Engineer: The target is hydroxyisourate hydrolase from Sordariomycetes fungi: MSAPAAQDRITCHVLDTTAGRPARGLRVRLELQAPAAAGTTTAASHHGQSAQPSRTFESQTDDDGRVRTWLPYSSSNASGEVPVYTLEDVLGTAEGEAGAAAEGSSTTTTTTTTWTLRFDTEGYFGGPDETFFPEAAVTFRVAPGQHYHVPLLLSPYSYTTYRGS

The starting design is a 64-residue helical minibinder: SAYDELEEMLAEFDSDDEEFEEPKRLMRQDFRQLRGSWSAEQIQVLKSFFRDHLEQVAYEKQQQ

Co-folded model of the target and the binder:
């Protein structure tokens, strides 16, 4: 088992452009998107499952507006004592599943997985009347073995992210 | 000036295959829109934010 010491493979950085400062204390979820299978078990957060129990992670931005590490998302209770999978564990399993599916289809050189960052903009700005966005979402592909950093400029009525061309 | 400092930082990220040009263009555009209301310290935060993204672009280039 490898717990990340300093930083997970997926990080983000958020600036609040209205306040002119990092967006501190913004809650963020990171979700693995299902490739084709209906009904993943991500809604069932139970101990003792033979498969990975969660495809959703949560965190919040620090004083610099960054998320560097993720915790498994739990919707059923607040038991932090429950052993849960790391982001690296879920990435490894998902990349293995994507590779197996690709073997039954046309050739691809990369077996990417698809992930979504969901930023709780409504909670951050202080309610539904303070922003147009109940949340901001960024969906992106992750290649095996790579790390990703997702920037976000955020205001109550617009958000912008960047990617190399 | 703050513009000179931005350009100095952006120049650290050169590439013959032009992968930095579009993100740099967008960053200059956002910088121009934001600088009028931000303090010098806030501008440094913005430059650090842009640098982190350009480092990701450079990392992805190295993996190709």
């Amino acid at each position: 088992m490898s717990a990340p010491a300093a930083q997970d493979r997926i990080t983000c950085h958020v600036l609040d452009t209205t306040a002119g400062r990092p967006a501190r204390g913004l809650r963020v979820r990171l979700e693995l998107q299902a490739p084709a299978a209906a009904g993943t078990t991500t809604a069932a957060s139970h101990h003792g499952q033979s498969a990975q129990p969660s495809r959703t992670f949560e965190s919040q931005t620090d004083d610099d507006g960054r998320v560097r590490t993720w915790l498994p998302y739990s919707s059923s209770n607040a038991s932090g004592e429950v052993p849960v999978y790391t982001l690296e564990d879920v990435l490894g399993t998902a990349e293995g599943e994507a590779g197996a599916a690709a073997e039954g289809s046309s050739t691809t050189t990369t077996t990417t997985t698809t992930w979504t960052l969901r930023f709780d903009t409504e909670g951050y700005f202080g309610g539904p009347d303070e922003t147009f966005f109940p949340e901001a979402a960024v969906t992106f592909r992750v290649a095996p073995g790579q790390h990703y950093h997702v920037p976000l400029l955020l205001s109550p009525y617009s958000y912008t992210t960047y990617r190399g061309s | 000036s703050a513009y000179d400092e931005l350009e100095e930082m952006l120049a650290e990220f050169d590439s013959d295959d032009e992968e930095f040009e579009e993100p740099k263009r967008l960053m200059r555009q956002d910088f121009r829109q934001l600088r009028g209301s931000w303090s010098a310290e806030q501008i440094q935060v913005l430059k650090s934010f842009f640098r982190d993204h350009l480092e990701q672009v450079a990392y992805e280039k190295q993996q190709q």

Where does it sit?

Analyst: On strands bearing the target's His13, Leu15, His149, Pro151 and Leu153, flanked by loops carrying Thr17 and Tyr162. All structures and outcomes here are computed predictions, and real binding may differ.

Engineer: The first candidate has methionine in place of the binder's Phe49, which reaches from helix 3 to target His13, Leu15, Pro151, Leu152, Leu153 and Tyr162. Is it predicted to bind less well than the parent, our best design so far?

Analyst: Yes, weaker binding is predicted. Methionine keeps the strand contacts but loses target Tyr162, and probably fills the space less well than a ring.

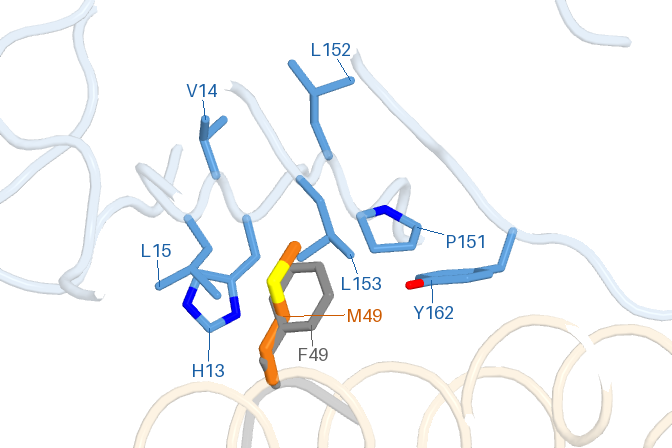
Methionine (orange) in place of Phe49 (gray), with target residues in blue, including Leu15, Pro151 and Tyr162. These views use one predicted model apiece and draw its polar contacts as dashes; a bond that most other predictions lack is treated as absent in the text.

Engineer: Judge serine in place of Tyr59, which hydrogen-bonds from helix 3 to target Gln146 and His147. Does modelled binding drop?

Analyst: No, predicted binding holds steady. Serine makes no lasting contact, so those bonds seem dispensable. The parent stays.

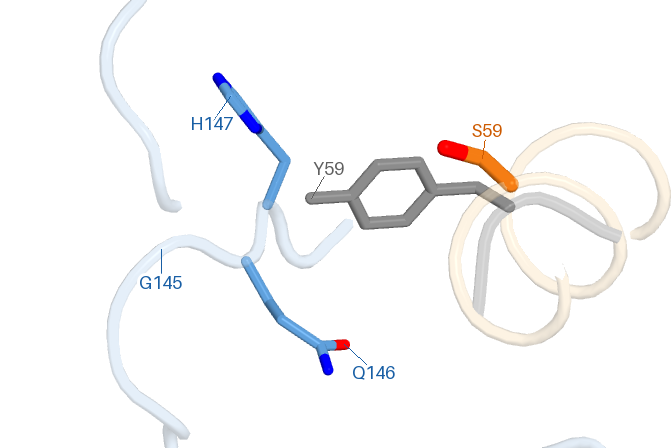
Serine in place of Tyr59, beside target Gln146 and His147.

Engineer: Assuming we built glutamine in place of Phe49, over the target's strands, would it beat the parent?

Analyst: Probably not; it is expected to fall far short. No reliable pose emerges, perhaps because burying an amide against a largely nonpolar patch is costly.

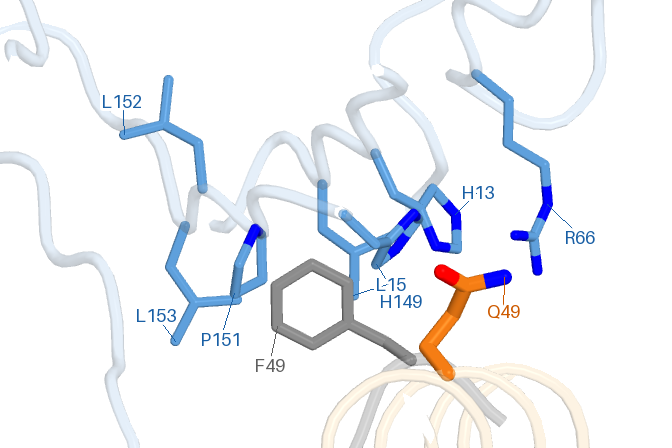
Glutamine in place of Phe49, overlaid on the parent's pose near target Leu15 and Pro151.

Engineer: Take phenylalanine in place of Leu26, histidine in place of Leu34 and lysine in place of Trp38. The helix 2 leucines touch target Tyr162 and Thr17 respectively, and the loop tryptophan touches Thr17 and Gly20. Would you expect this to help?

Analyst: No, it is expected to hinder engagement badly. The binder's placement becomes uncertain, and no single swap can be blamed.

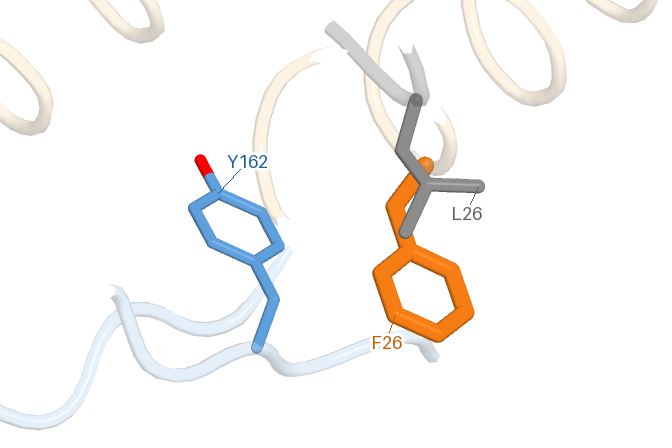
Phenylalanine in place of Leu26, beside target Tyr162.

Engineer: I only have budget for candidates predicted to bind better. Does valine in place of Phe50, on helix 3 against target Tyr162, qualify?

Analyst: It doesn't; predicted binding goes down. Valine loses that contact, probably for lack of reach.

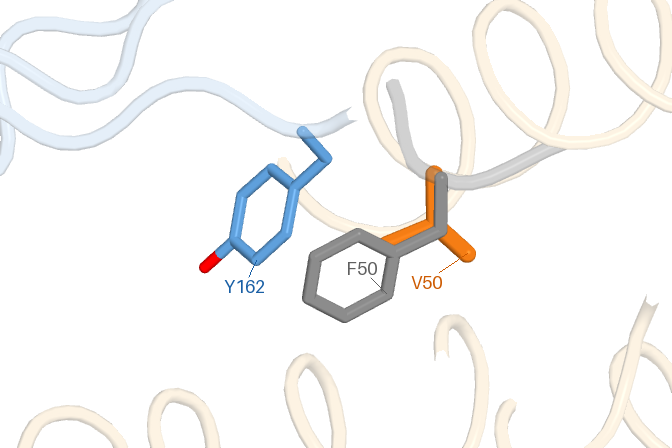
Valine in place of Phe50, near target Tyr162.

Engineer: Is weaker binding predicted with tyrosine in place of His53, on helix 3 against target Pro151 and Tyr162?

Analyst: No, comparable binding is expected, so the parent stays. Tyrosine keeps both contacts and hydrogen-bonds to target Gly164's backbone, while binder Gln56 loses some contacts. Either ring seems to serve.

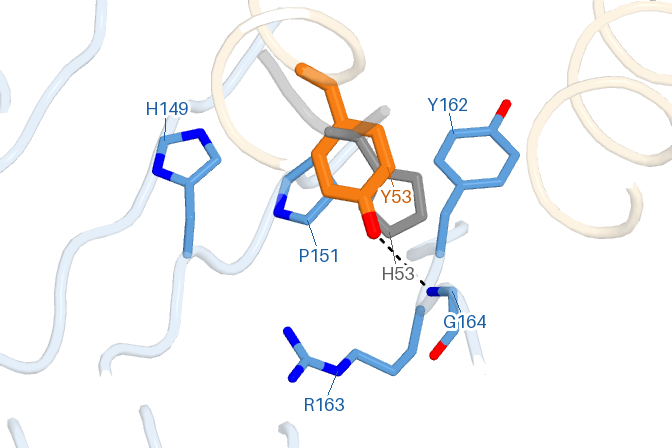
Tyrosine in place of His53, with target Pro151, Tyr162 and Gly164.

Engineer: Judge asparagine in place of Leu34, which rests against target Thr17. Does predicted binding drop?

Analyst: Yes, modelled binding drops. Asparagine only grazes that threonine, and binder Asp30 loses its hydrogen bond to target Tyr162. Nonpolar bulk probably fits better here.

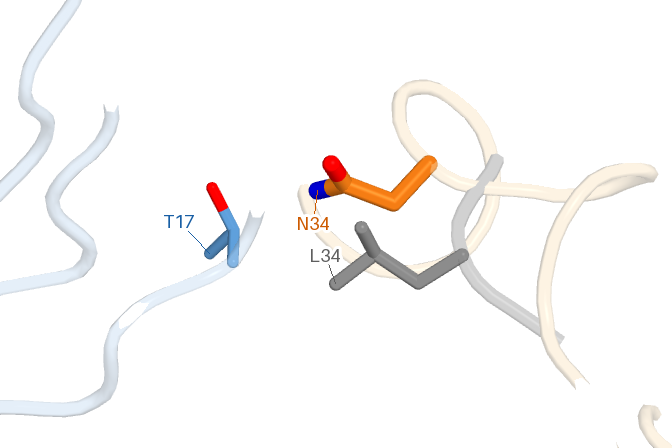
Asparagine in place of Leu34, beside target Thr17.

Engineer: Combine that swap with serine in place of Asp30 and methionine in place of Phe50. The helix 2 aspartate touches target Leu153 and bonds to Tyr162, which the phenylalanine also meets. If built, would this beat the parent?

Analyst: Probably not; it is predicted to fall short. Without a dependable pose, contacts cannot say why.

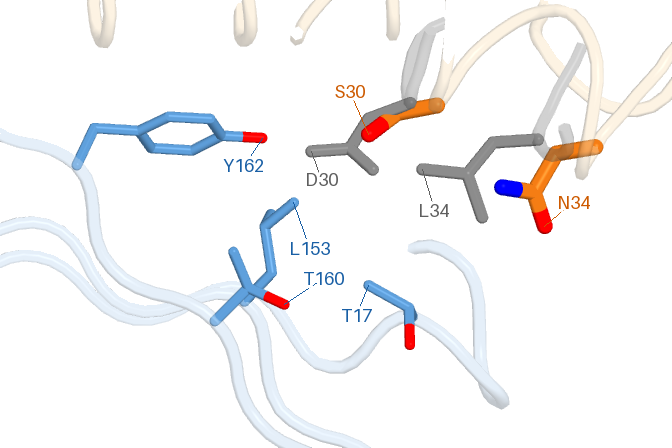
Serine in place of Asp30 and asparagine in place of Leu34, overlaid on the parent's pose near target Thr17, Leu153 and Tyr162.

Engineer: Would you expect help from proline in place of Glu22, a helix 2 residue with no lasting target contact?

Analyst: No, it is expected to hinder engagement severely. No clear pose forms, possibly because proline, lacking a backbone amide hydrogen, disturbs the helix.

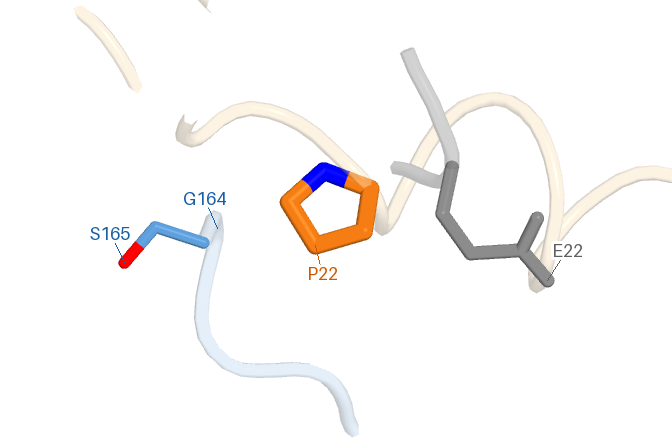
Proline in place of Glu22, with target Gly164 and Ser165.

Engineer: Does valine in place of Phe49, the ring covering target Leu15 and Pro151, earn a place in my budget?

Analyst: It doesn't; predicted binding goes down sharply, with no trustworthy placement. Valine is nonpolar but presumably too small.

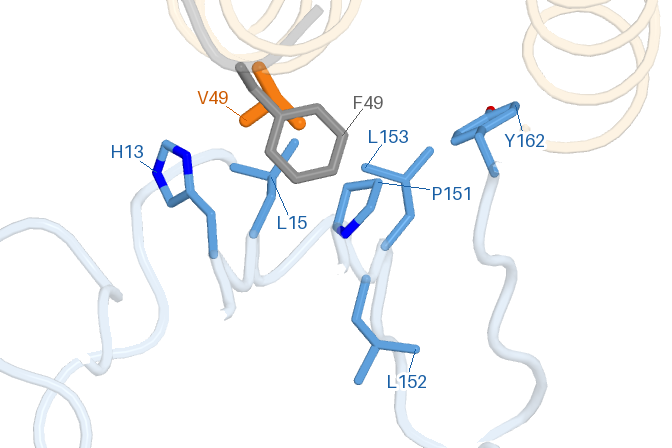
Valine in place of Phe49, with target Leu15, Pro151 and Leu153.

Engineer: Would weaker binding be expected with tyrosine in place of Trp38, the loop residue against target Thr17 and Gly20?

Analyst: No; better binding is predicted, and this candidate becomes the parent. Tyrosine still touches target Gly20 and hydrogen-bonds to Thr17's backbone, which may anchor the loop. Binder His53 also gains a hydrogen bond to target His149.

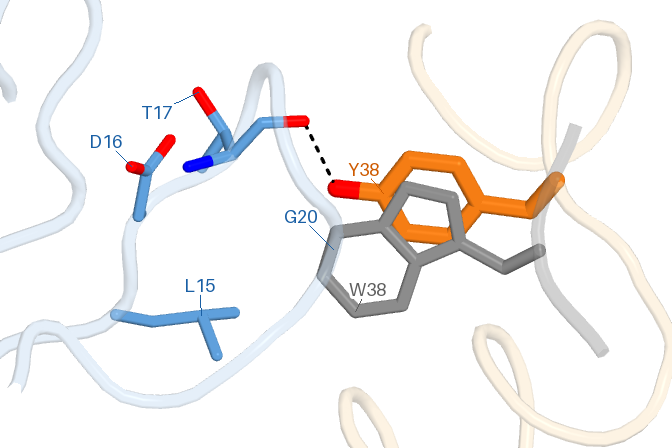
Tyrosine in place of Trp38, beside target Thr17 and Gly20.

Engineer: Judge glutamine in place of His53, which now meets target His149, Pro151 and Tyr162. Does predicted binding drop?

Analyst: Yes, computed binding drops steeply. Glutamine keeps target Pro151 and Tyr162 but loses His149. Since the earlier parent tolerates tyrosine, a ring may be what matters.

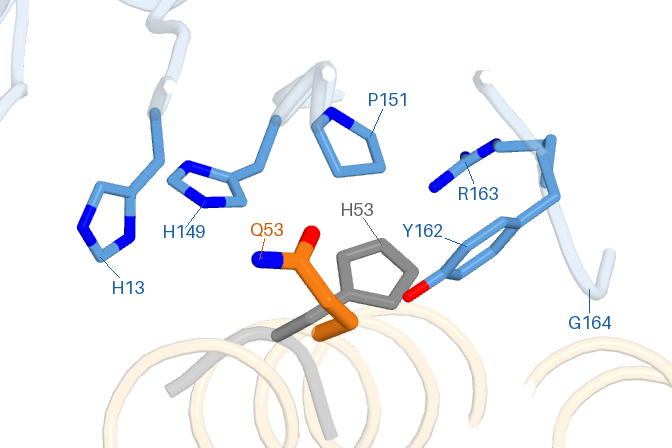
Glutamine in place of His53, with target His149, Pro151 and Tyr162.

Engineer: Suppose we built glutamate in place of Leu26, methionine in place of His53 and histidine in place of Gln56. The leucine touches target Tyr162, and both helix 3 residues touch His149. Would that beat the parent?

Analyst: Probably not; it is predicted to fall far short. Glutamate only brushes target Tyr162 and methionine loses His149, which the new histidine still touches. Either loss could contribute.

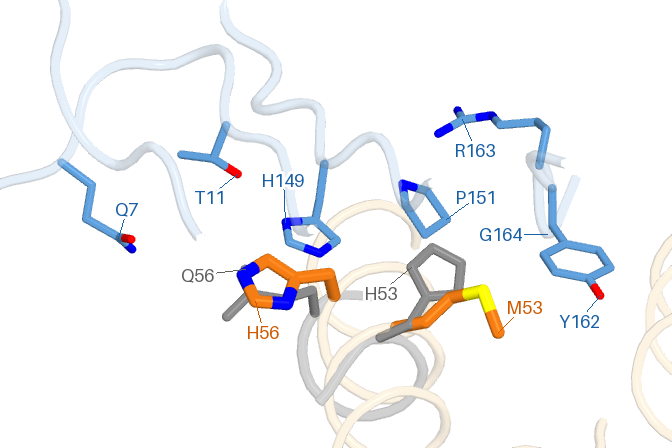
Methionine in place of His53 and histidine in place of Gln56, near target His149 and Pro151.

Engineer: Consider leucine in place of Glu18, tyrosine in place of Phe49 and leucine in place of Gln64. The helix 2 glutamate has no stable target partner, the phenylalanine covers the strands, and the terminal glutamine hydrogen-bonds to target Gln146. Would you expect this to help?

Analyst: No, engagement is expected to suffer greatly. Neither leucine holds a contact, while tyrosine bonds to the backbone of target Leu152 and Leu153. Binder His53 loses target His149. Burying a hydroxyl may be costly, but that swap isn't isolated.

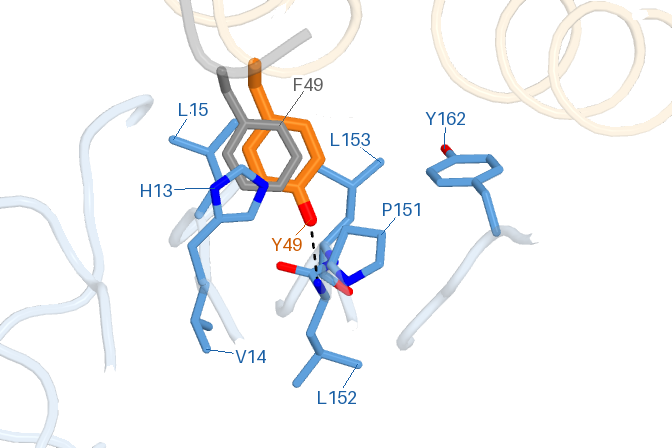
Tyrosine in place of Phe49, with target Leu152 and Leu153.

Engineer: Now glutamine in place of Leu26, tyrosine in place of Val45 and phenylalanine in place of Gln56. The leucine meets target Tyr162, the helix 3 valine skims Leu15 and Gly20 through Pro22, and the old glutamine touches His149. Does this qualify for my budget?

Analyst: It doesn't; predicted binding plunges. Glutamine keeps target Tyr162, phenylalanine spans His147 through His149, and tyrosine bonds to target His13 and Asp64's backbone. Binder Tyr38 loses its bond to target Thr17, so added bulk may unseat the loop.

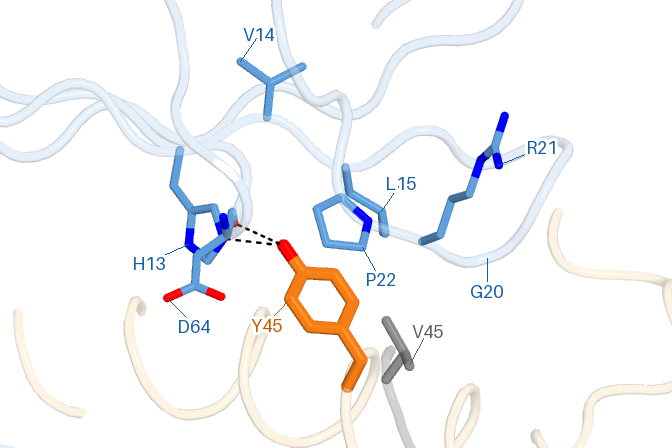
Tyrosine in place of Val45, with target His13, Pro22 and Asp64.

Engineer: Take leucine in place of Pro23, on helix 2 against target Gly164, with histidine in place of the loosely engaged Val45 and phenylalanine in place of Gln56, beside target His149. Is weaker binding predicted?

Analyst: No; better binding is expected, and all three carry forward. Leucine touches target Tyr162 and Gly164, histidine lies against Gly20, Arg21 and Pro22, and phenylalanine covers His147, Tyr148 and His149. Broader packing probably helps, though no swap earns the credit alone.

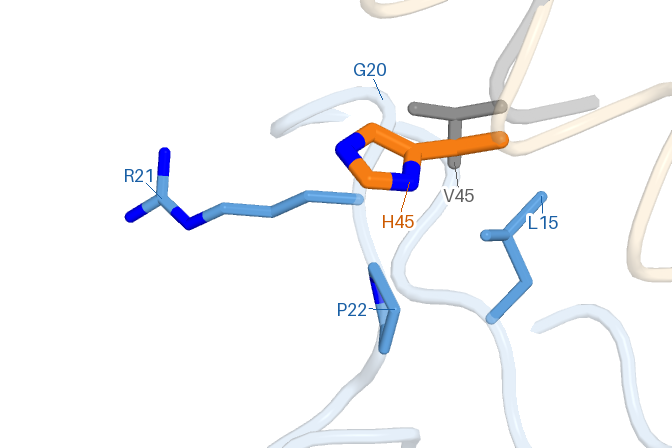
Histidine in place of Val45, beside target Gly20, Arg21 and Pro22.

Engineer: Judge serine in place of Gln64, which has no lasting target contact in this parent. Does modelled binding drop?

Analyst: No, predicted binding holds steady, and the parent stays. Serine is unengaged too, which likely explains it.

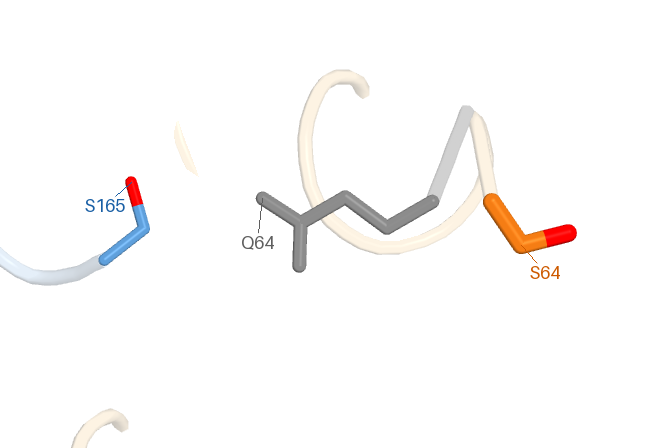
Serine in place of Gln64, near target Ser165.

Engineer: Assume arginine in place of Leu10, tyrosine in place of Phe13 and methionine in place of Ser15, in the binder's first helix and following loop, all off the interface. Would that beat the parent?

Analyst: Probably not; it is predicted to fall far short. None of the new residues engages the target, so direct contacts don't explain it. The binder's own fold may suffer.

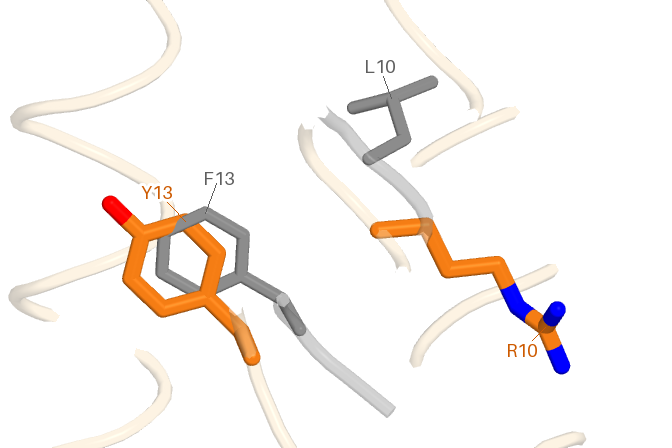
Arginine in place of Leu10 and tyrosine in place of Phe13, with no target residue close enough to draw.

Engineer: Which design is best overall?

Analyst: The one with tyrosine in place of Trp38, leucine in place of Pro23, histidine in place of Val45 and phenylalanine in place of Gln56. Its interface is confidently modelled, and it is predicted to bind far better than the start: SAYDELEEMLAEFDSDDEEFEELKRLMRQDFRQLRGSYSAEQIQHLKSFFRDHLEFVAYEKQQQ

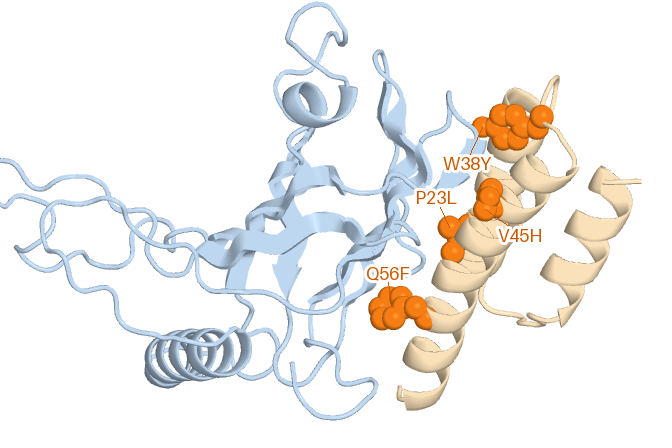
The final complex, target pale blue and binder pale orange, with changed side chains as orange spheres.

Engineer: What does this target want from a binder?

Analyst: The predictions favor phenylalanine at binder position 49, over target Leu15, Pro151 and Leu153, supported by a large nonpolar residue at 50 and a ring at 53. Around target Thr17, they favor the binder's nonpolar Leu34 and hydrogen-bonding Tyr38. Binder Leu23, His45 and Phe56 are favored as a set, while 59 and 64 tolerate serine. The predictions argue against small or polar residues at 49, glutamine at 53, proline at 22, and assuming that positions off the interface are free to change.